Mutations in a minibinder against archaeal S-adenosylmethionine decarboxylase proenzyme

The target is an archaeal S-adenosylmethionine decarboxylase proenzyme.

Target sequence: MRRELIHQASSYIVESRELGKHLILEIWGCNPEQLKNVEEMSNLLRKIARKCNMQVLGEVSTKFVAKGEGCSVVLLLAESHISVHTWPEHGYAAIDIFTCGRKDPIEALGVIKEFLNPSQVCILRMKRGTSPTESLEWIKWEGDS

Starting binder sequence: QPITEFPIPLGDNTYMYVLKFFIPKDPKEKEKAKEFLEKLEKEFKEKGSSAAKEIAKDLELIKKIFFSN

Predicted complex (target, then binder):
């Protein structure tokens, strides 16, 4: 029985273990004029949704008139959400992608490269809704210098 | 030489990791970074854990998207 449970659990885990995938992106070196444009940011997120086969259910967005004239766009998806917040004065965009669909949100990187052409990217990948016996760990490794 | 930060998973059940990389404009620096990513991809494939294999797939995609000419 224990061996059969382990085999069944292993098979189940390979196909549907986590409930969602969360990608948190730090995008640097973007053109400030693009980052001021709320319509372009909405188009970026919608292109990501299409690339990742995510159904858009709604949008909330705003453009700030102070300081760097940044904007925020949040798309509600059938699979969860995508958001972007920009700081044009820093050339920086913060993008969150949370999906419970099967398509890997990492494929958004191609859209981001084409749209924003960044000079630096930081990717945090997180599996959401995993077994309580599994832990979240932070491991940092720097390349050779 | 490009500055990169890549977490190394401790085992098969690692559920969070961070990849940080710079995308040089200079083609020579881009090629050096590409070669480094290829080496790092191989290292993760050799570790054999599911988390390491997942990271190797991400590195392959990053190389293709950001470091191909």
């Amino acid at each position: 029985m224990r061996r059969e449970l382990i085999h069944q659990a292993s098979s189940y885990i390979v196909e549907s273990r986590e409930l969602g995938k969360h990608l948190i992106l730090e995008i640097w070196g973007c053109n400030p004029e693009q980052l001021k444009n709320v319509e372009e940011m909405s188009n970026l997120l919608r292109k990501i949704a299409r690339k990742c086969n995510m159904q858009v259910l709604g949008e909330v967005s705003t453009k700030f008139v102070a300081k760097g004239e940044g904007c925020s766009v949040v798309l509600l998806l059938a699979e969860s959400h995508i958001s972007v917040h920009t700081w044009p004065e820093h050339g920086y965009a913060a993008i969150d992608i949370f999906t419970c669909g099967r398509k890997d949100p990492i494929e958004a990187l191609g859209v981001i490269k084409e749209f924003l052409n960044p000079s630096q990217v930081c990717i945090l990948r997180m599996k959401r809704g995993t077994s309580p016996t599994e832990s979240l760990e932070w491991i940092k490794w720097e390349g050779d210098s | 030489q490009p500055i990169t930060e890549f977490p190394i998973p401790l085992g098969d059940n690692t559920y969070m990791y961070v990849l940080k990389f710079f995308i040089p404009k200079d083609p020579k620096e881009k090629e050096k970074a590409k070669e480094f990513l290829e080496k790092l991809e191989k290292e993760f494939k050799e570790k054999g854990s599911s988390a390491a294999k997942e990271i190797a797939k991400d590195l392959e995609l990053i190389k293709k998207i950001f470091f191909s000419n």

All structures and effects on binding described here are computed rather than measured.

Design 1 changes P to D at position 7 and F to G at position 21, and ranks about level with the start, which is retained. In the binder's first strand, position 7 loses a marginal contact with target I139. In the second, G21 gives up packing against target V121 and I123 but keeps the backbone hydrogen bond to V121. The pose shifts, and new backbone bonds from binder M16 to target E137 and I139 may compensate.

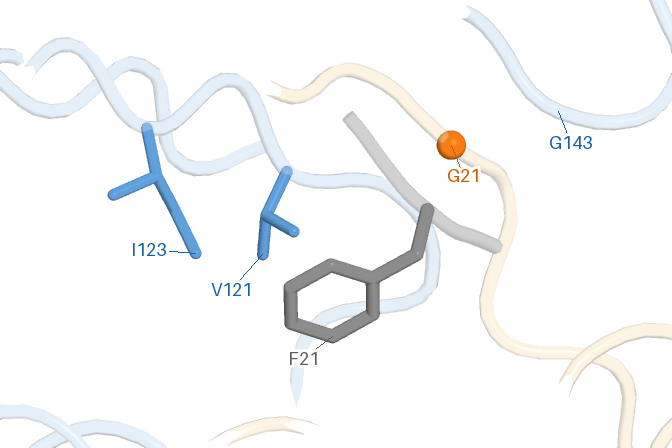
F to G at position 21 near target V121 and I123, with the old side chain gray, the new one orange and target residues blue. The close-ups each come from a single predicted structure, whose polar contacts are dashed; the text goes by what most predictions agree on, which may be fewer bonds.

Design 2, with F to V at position 22 and D to L at position 58, ranks lower than the start. Strand residue 22 still meets target Q120. In the second helix, L58 keeps contact with target I106 but cannot form the salt bridge to R125, a plausible cost, although the pose also moves.

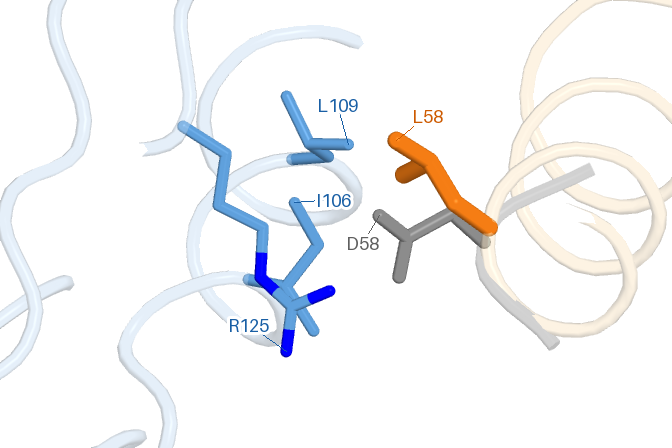
D to L at position 58, with target I106, L109 and R125.

Design 3 combines N to D at position 13, F to L at position 21 and I to Q at position 62. It ranks far lower than the start and cannot be placed reliably on the target. Loop residue N13 originally only grazes target E134, whereas binder F21 and I62 both cover target I123. Since position 21 tolerates glycine in design 1, polar glutamine at this hydrophobic contact is a reasonable suspect.

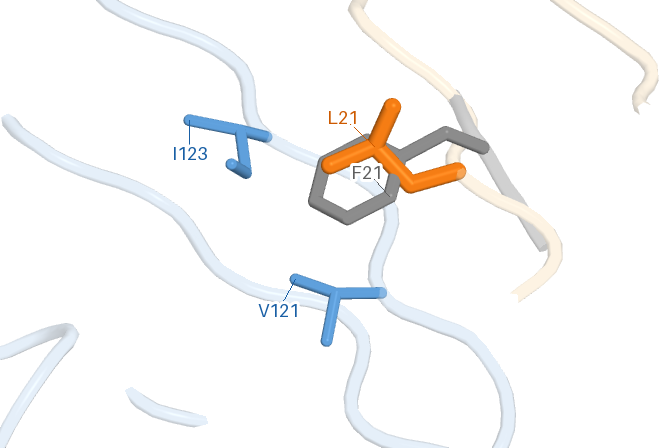
F to L at position 21, beside target V121 and I123.

In design 4, T to V at position 4, M to S at position 16 and F to E at position 66 rank far lower, with no dependable binding geometry. In the start, loop residue T4 hardly engages the target, but strand residue M16 contacts target L124, M126, L136 and W138, and helix residue F66 contacts target L109, K113, P118 and V121. Small serine and charged glutamate probably serve these largely nonpolar patches poorly.

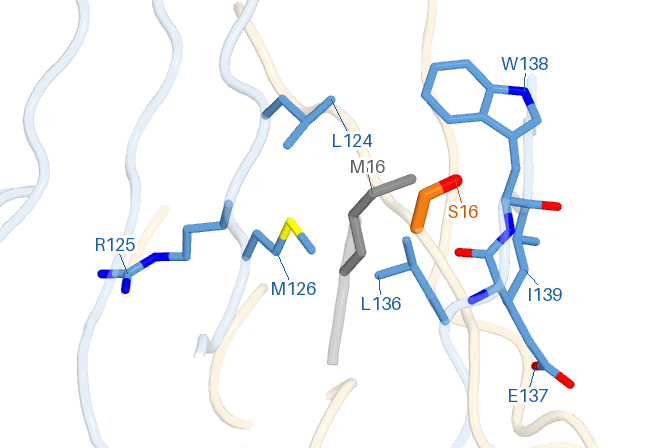
M to S at position 16, overlaid on the earlier pose, with target L124, M126, L136 and W138.

Design 5 carries K to F at position 20, I to L at position 23 and F to E at position 66, and ranks far lower. Its placement is uncertain. Originally, binder K20 lies against target C122, and binder I23 against target P118 and S119. The recurrence of E66 casts suspicion on it without isolating its effect.

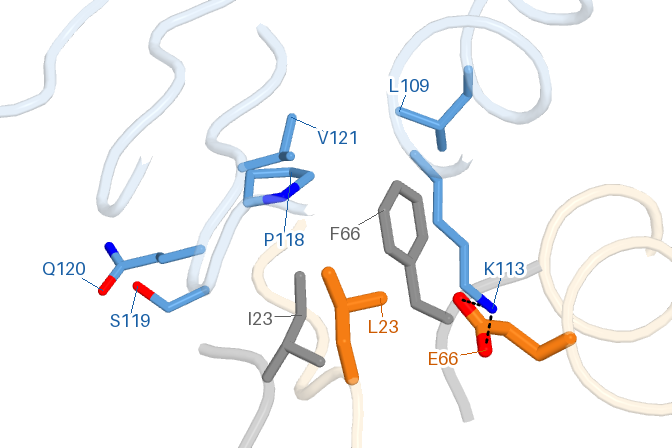
I to L at position 23 and F to E at position 66, with target L109, K113, P118 and S119.

Design 6 changes Y to F at position 17 and K to A at position 20, both in the second strand, and ranks lower than the start. F17 keeps its backbone bond and packing with target R125 but, lacking the hydroxyl, loses the side-chain hydrogen bond. A20 still touches target C122. Packing lost elsewhere, against target L136, W138 and P118, may contribute.

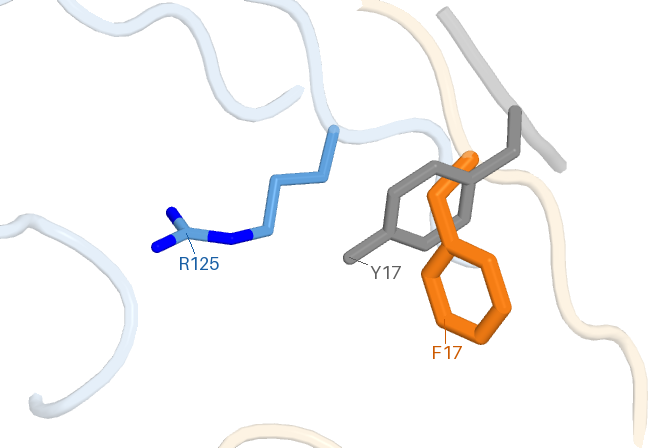
Y to F at position 17, beside target R125.

Design 7 introduces T to V at position 14, L to P at position 40 and E to Q at position 43. It ranks far higher and becomes the best design so far. Neither T14 nor E43 has a steady partner, whereas loop residue V14 nestles against target T130, E134 and L136, and Q43, in the first helix, hydrogen bonds to the backbone of target K140 and E142. P40 retains contact with target W141. As the pose shifts, binder I8 and L10 pair with the backbone of target I139 and E137. Valine's nonpolar surface and glutamine's ability to donate hydrogen bonds may both help.

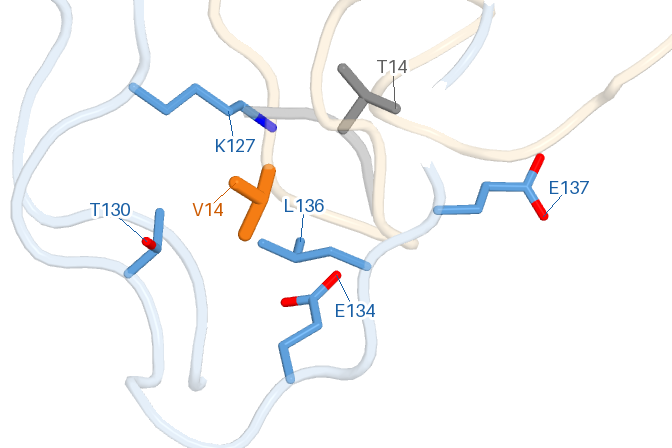
T to V at position 14, with target T130, E134 and L136.

Design 8 adds L to A at position 19, K to L at position 20 and F to L at position 22, and ranks far lower than design 7. These strand positions keep their contacts with target I123, C122 and Q120, so direct contacts explain little. The binder's loop around position 12 does lose its hold on target E134.

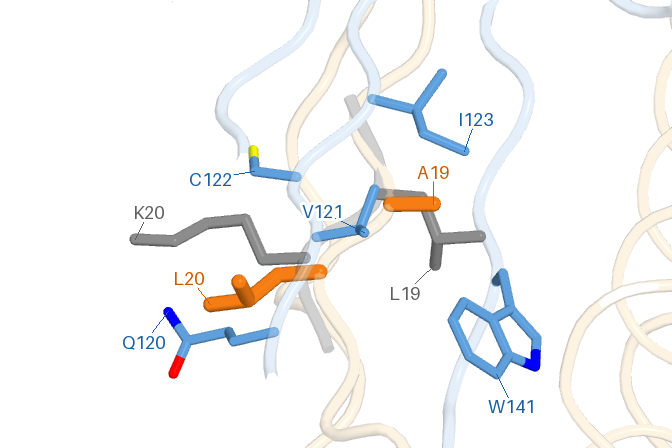
L to A at position 19 and K to L at position 20, with target Q120, C122 and I123.

With P to E at position 9, L to A at position 10 and Y to R at position 15, design 9 ranks lower than design 7. E9 leaves target W138, and A10 loses the backbone bond to target E137 and packing against I139. In a shifted pose, R15 trades packing along target R125 to K127 for T130 and L136. Loosening of the binder's first strand may outweigh the new contacts.

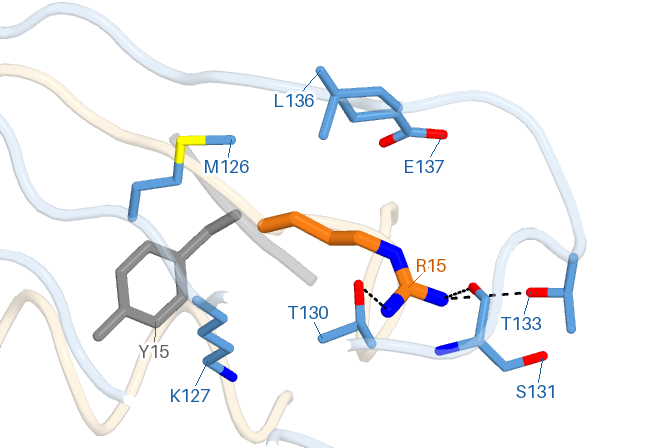
Y to R at position 15, with target K127, T130, L136 and E137.

Design 10 changes P to L at position 9 and D to K at position 12. It ranks higher, replacing design 7 as the best design so far. L9 rests on target W138 as proline does, and leucine generally suits a strand better. Loop residue K12 keeps the backbone hydrogen bond to target E134 while removing a negative charge beside that glutamate. Either mutation could account for the gain.

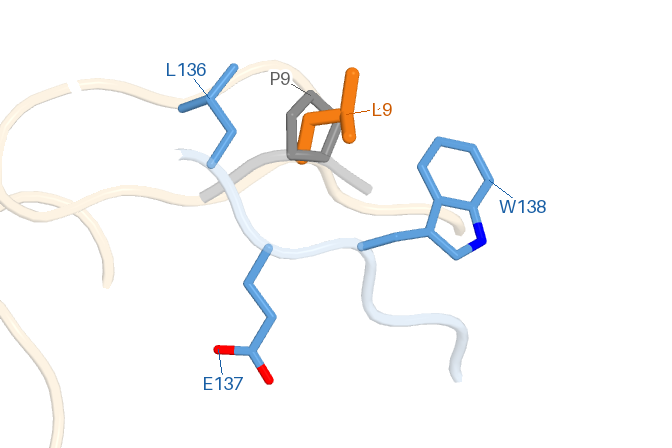
P to L at position 9, with target L136, E137 and W138.

Design 11, carrying Y to P at position 17, I to K at position 23 and E to M at position 54, ranks far lower than design 10. No reliable complex emerges. Proline lacks the amide hydrogen used in strand pairing and probably disrupts the pairing of position 17 with target R125. Lysine also brings charge to where binder I23 meets target P118 and V121, and methionine cannot reproduce the salt bridges to target K21 and K127.

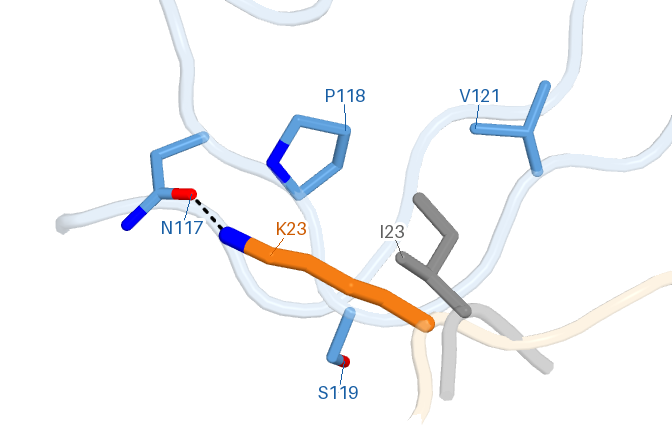
I to K at position 23, with target P118, S119 and V121.

In design 12, F to D at position 36 and E to Y at position 54 lower the rank. Both helix positions disengage: 36 from packing against target W141 and E142, and 54 from its salt bridges to target K21 and K127. Either loss could matter.

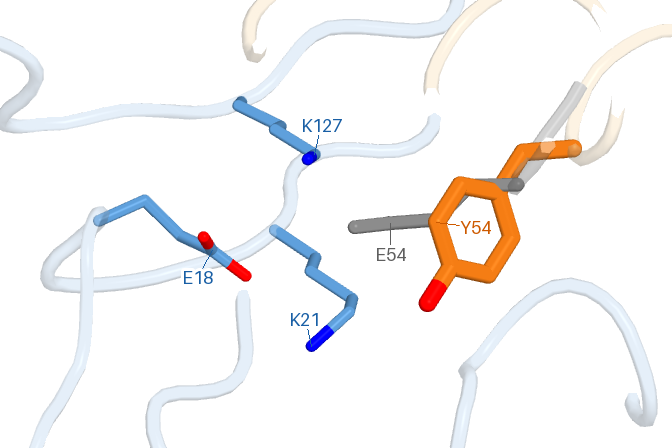
E to Y at position 54, with target E18, K21 and K127.

Design 13 makes T to G at position 4, F to M at position 6 and P to E at position 7. The rank is essentially unchanged, and design 10 stays. G4 and M6 turn glancing contacts into backbone bonds with target G143 and W141, while position 7 moves from target W138 to K140. Packing lost against target I139, L136 and M126 may offset these gains.

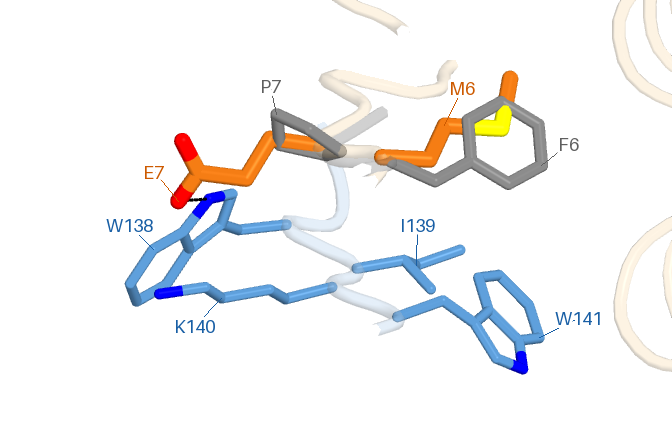
P to E at position 7 and F to M at position 6, with target W138 to W141.

Design 14 has F to I at position 6, F to H at position 44 and F to P at position 66, and ranks far lower, without a trustworthy pose. In design 10, binder F6 is peripheral, F44 contacts target I139, and F66 contacts target L109 and K113. Histidine is more polar, and proline removes an aromatic ring and may distort the second helix.

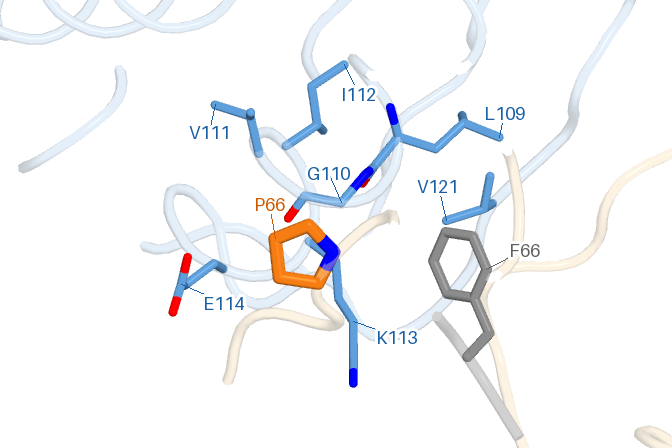
F to P at position 66, overlaid on the earlier pose, with target L109 and K113.

F to L at position 6, L to I at position 9 and P to Y at position 40 leave design 15 ranking lower than design 10. L6 remains marginal, I9 reaches target L136 as well as W138, and Y40 adds a hydrogen bond to the backbone of target E142. These gains do not explain the decline, though packing against target I139 and V121 is reduced elsewhere.

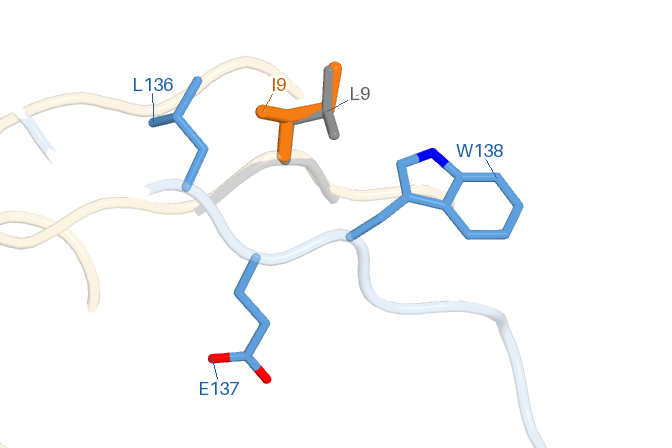
L to I at position 9, with target L136, E137 and W138.

Design 16 combines L to V at position 10, Y to G at position 15 and F to L at position 21, and ranks far lower. All three keep their backbone pairing, and V10 still touches target I139. However, L21 no longer packs against target V121 and I123, and G15 loses tyrosine's hydrogen bond to target R125 and its packing along R125 to K127. Flexible glycine may also weaken the strand.

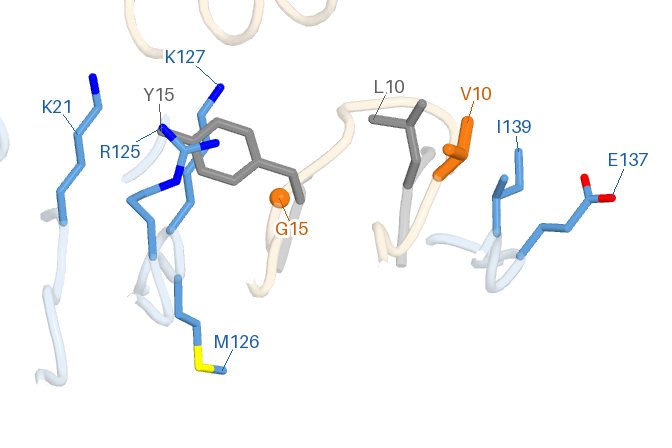
Y to G at position 15 and L to V at position 10, with target R125 to K127, E137 and I139.

Design 17, with F to V at position 6 and K to R at position 12, ranks lower than design 10. V6 gains a backbone bond to target W141, and R12 preserves the one to target E134. Apart from binder I8 losing its packing against target I139, the contacts offer no clear reason.

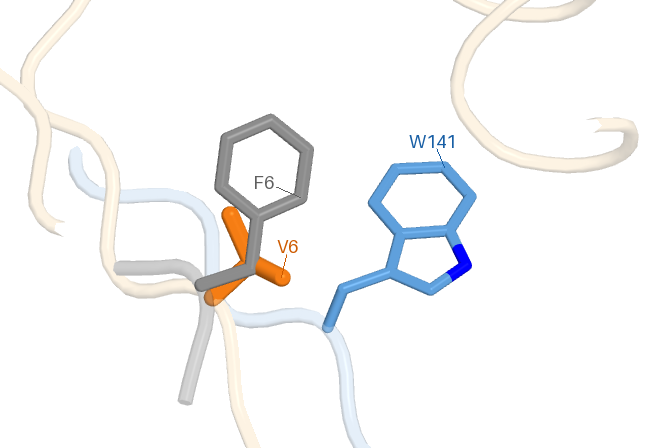
F to V at position 6, beside target W141.

Design 18 changes L to Y at position 10, F to Y at position 21 and E to D at position 54, and ranks lower. Y10 adds a hydrogen bond to target E137, and Y21 keeps phenylalanine's contacts. The shorter D54 bridges to target K127 but no longer to target K21, which may be the cost.

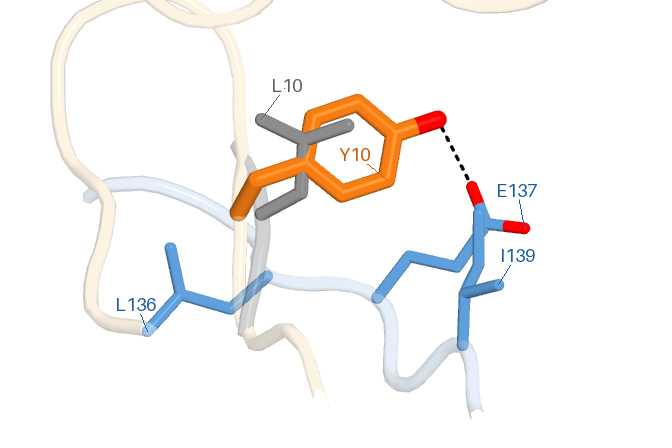
L to Y at position 10, with target L136, E137 and I139.

Design 10 is the best overall and ranks far higher than the start. It carries L9, K12, V14, P40 and Q43, and its interface is predicted with confidence.

Final binder sequence: QPITEFPILLGKNVYMYVLKFFIPKDPKEKEKAKEFLEKPEKQFKEKGSSAAKEIAKDLELIKKIFFSN

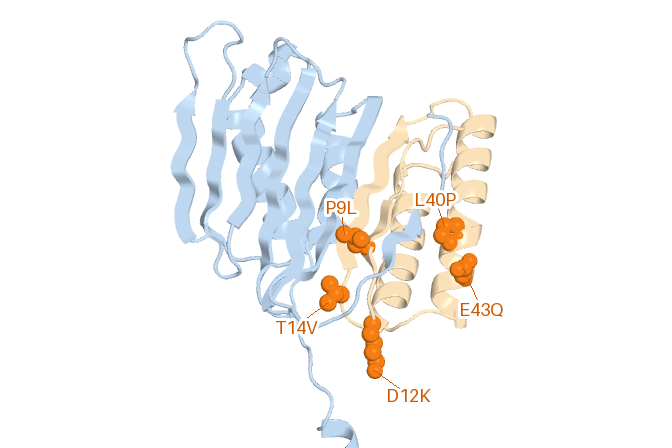
The final complex, with the target pale blue, the binder pale orange and side chains that differ from the start as orange spheres.

The predictions favor a binder that pairs backbone to backbone with two target strands: positions 15 to 23 along target K127 to S119, and positions 8 and 10 with target I139 and E137. Around this framework they favor tyrosines at 15 and 17 against target R125, and nonpolar side chains at 9, 14 and 16 against target W138, L136 and M126. Binder I23, I62 and F66 cover the largely hydrophobic surface around target P118, I123 and L109, while binder F36 and Q43 flank target W141. The preferred charges are glutamate at 54 for target K21 and K127, aspartate at 58 for target R125, and lysine at 12 near target E134.

The predictions disfavor proline at 17 or 66, very small residues at 15 or 16, and polar or charged replacements at the hydrophobic contacts, and extra hydrogen bonds do not reliably raise the rank. Because every design changes several residues at once, each single-position preference remains an inference.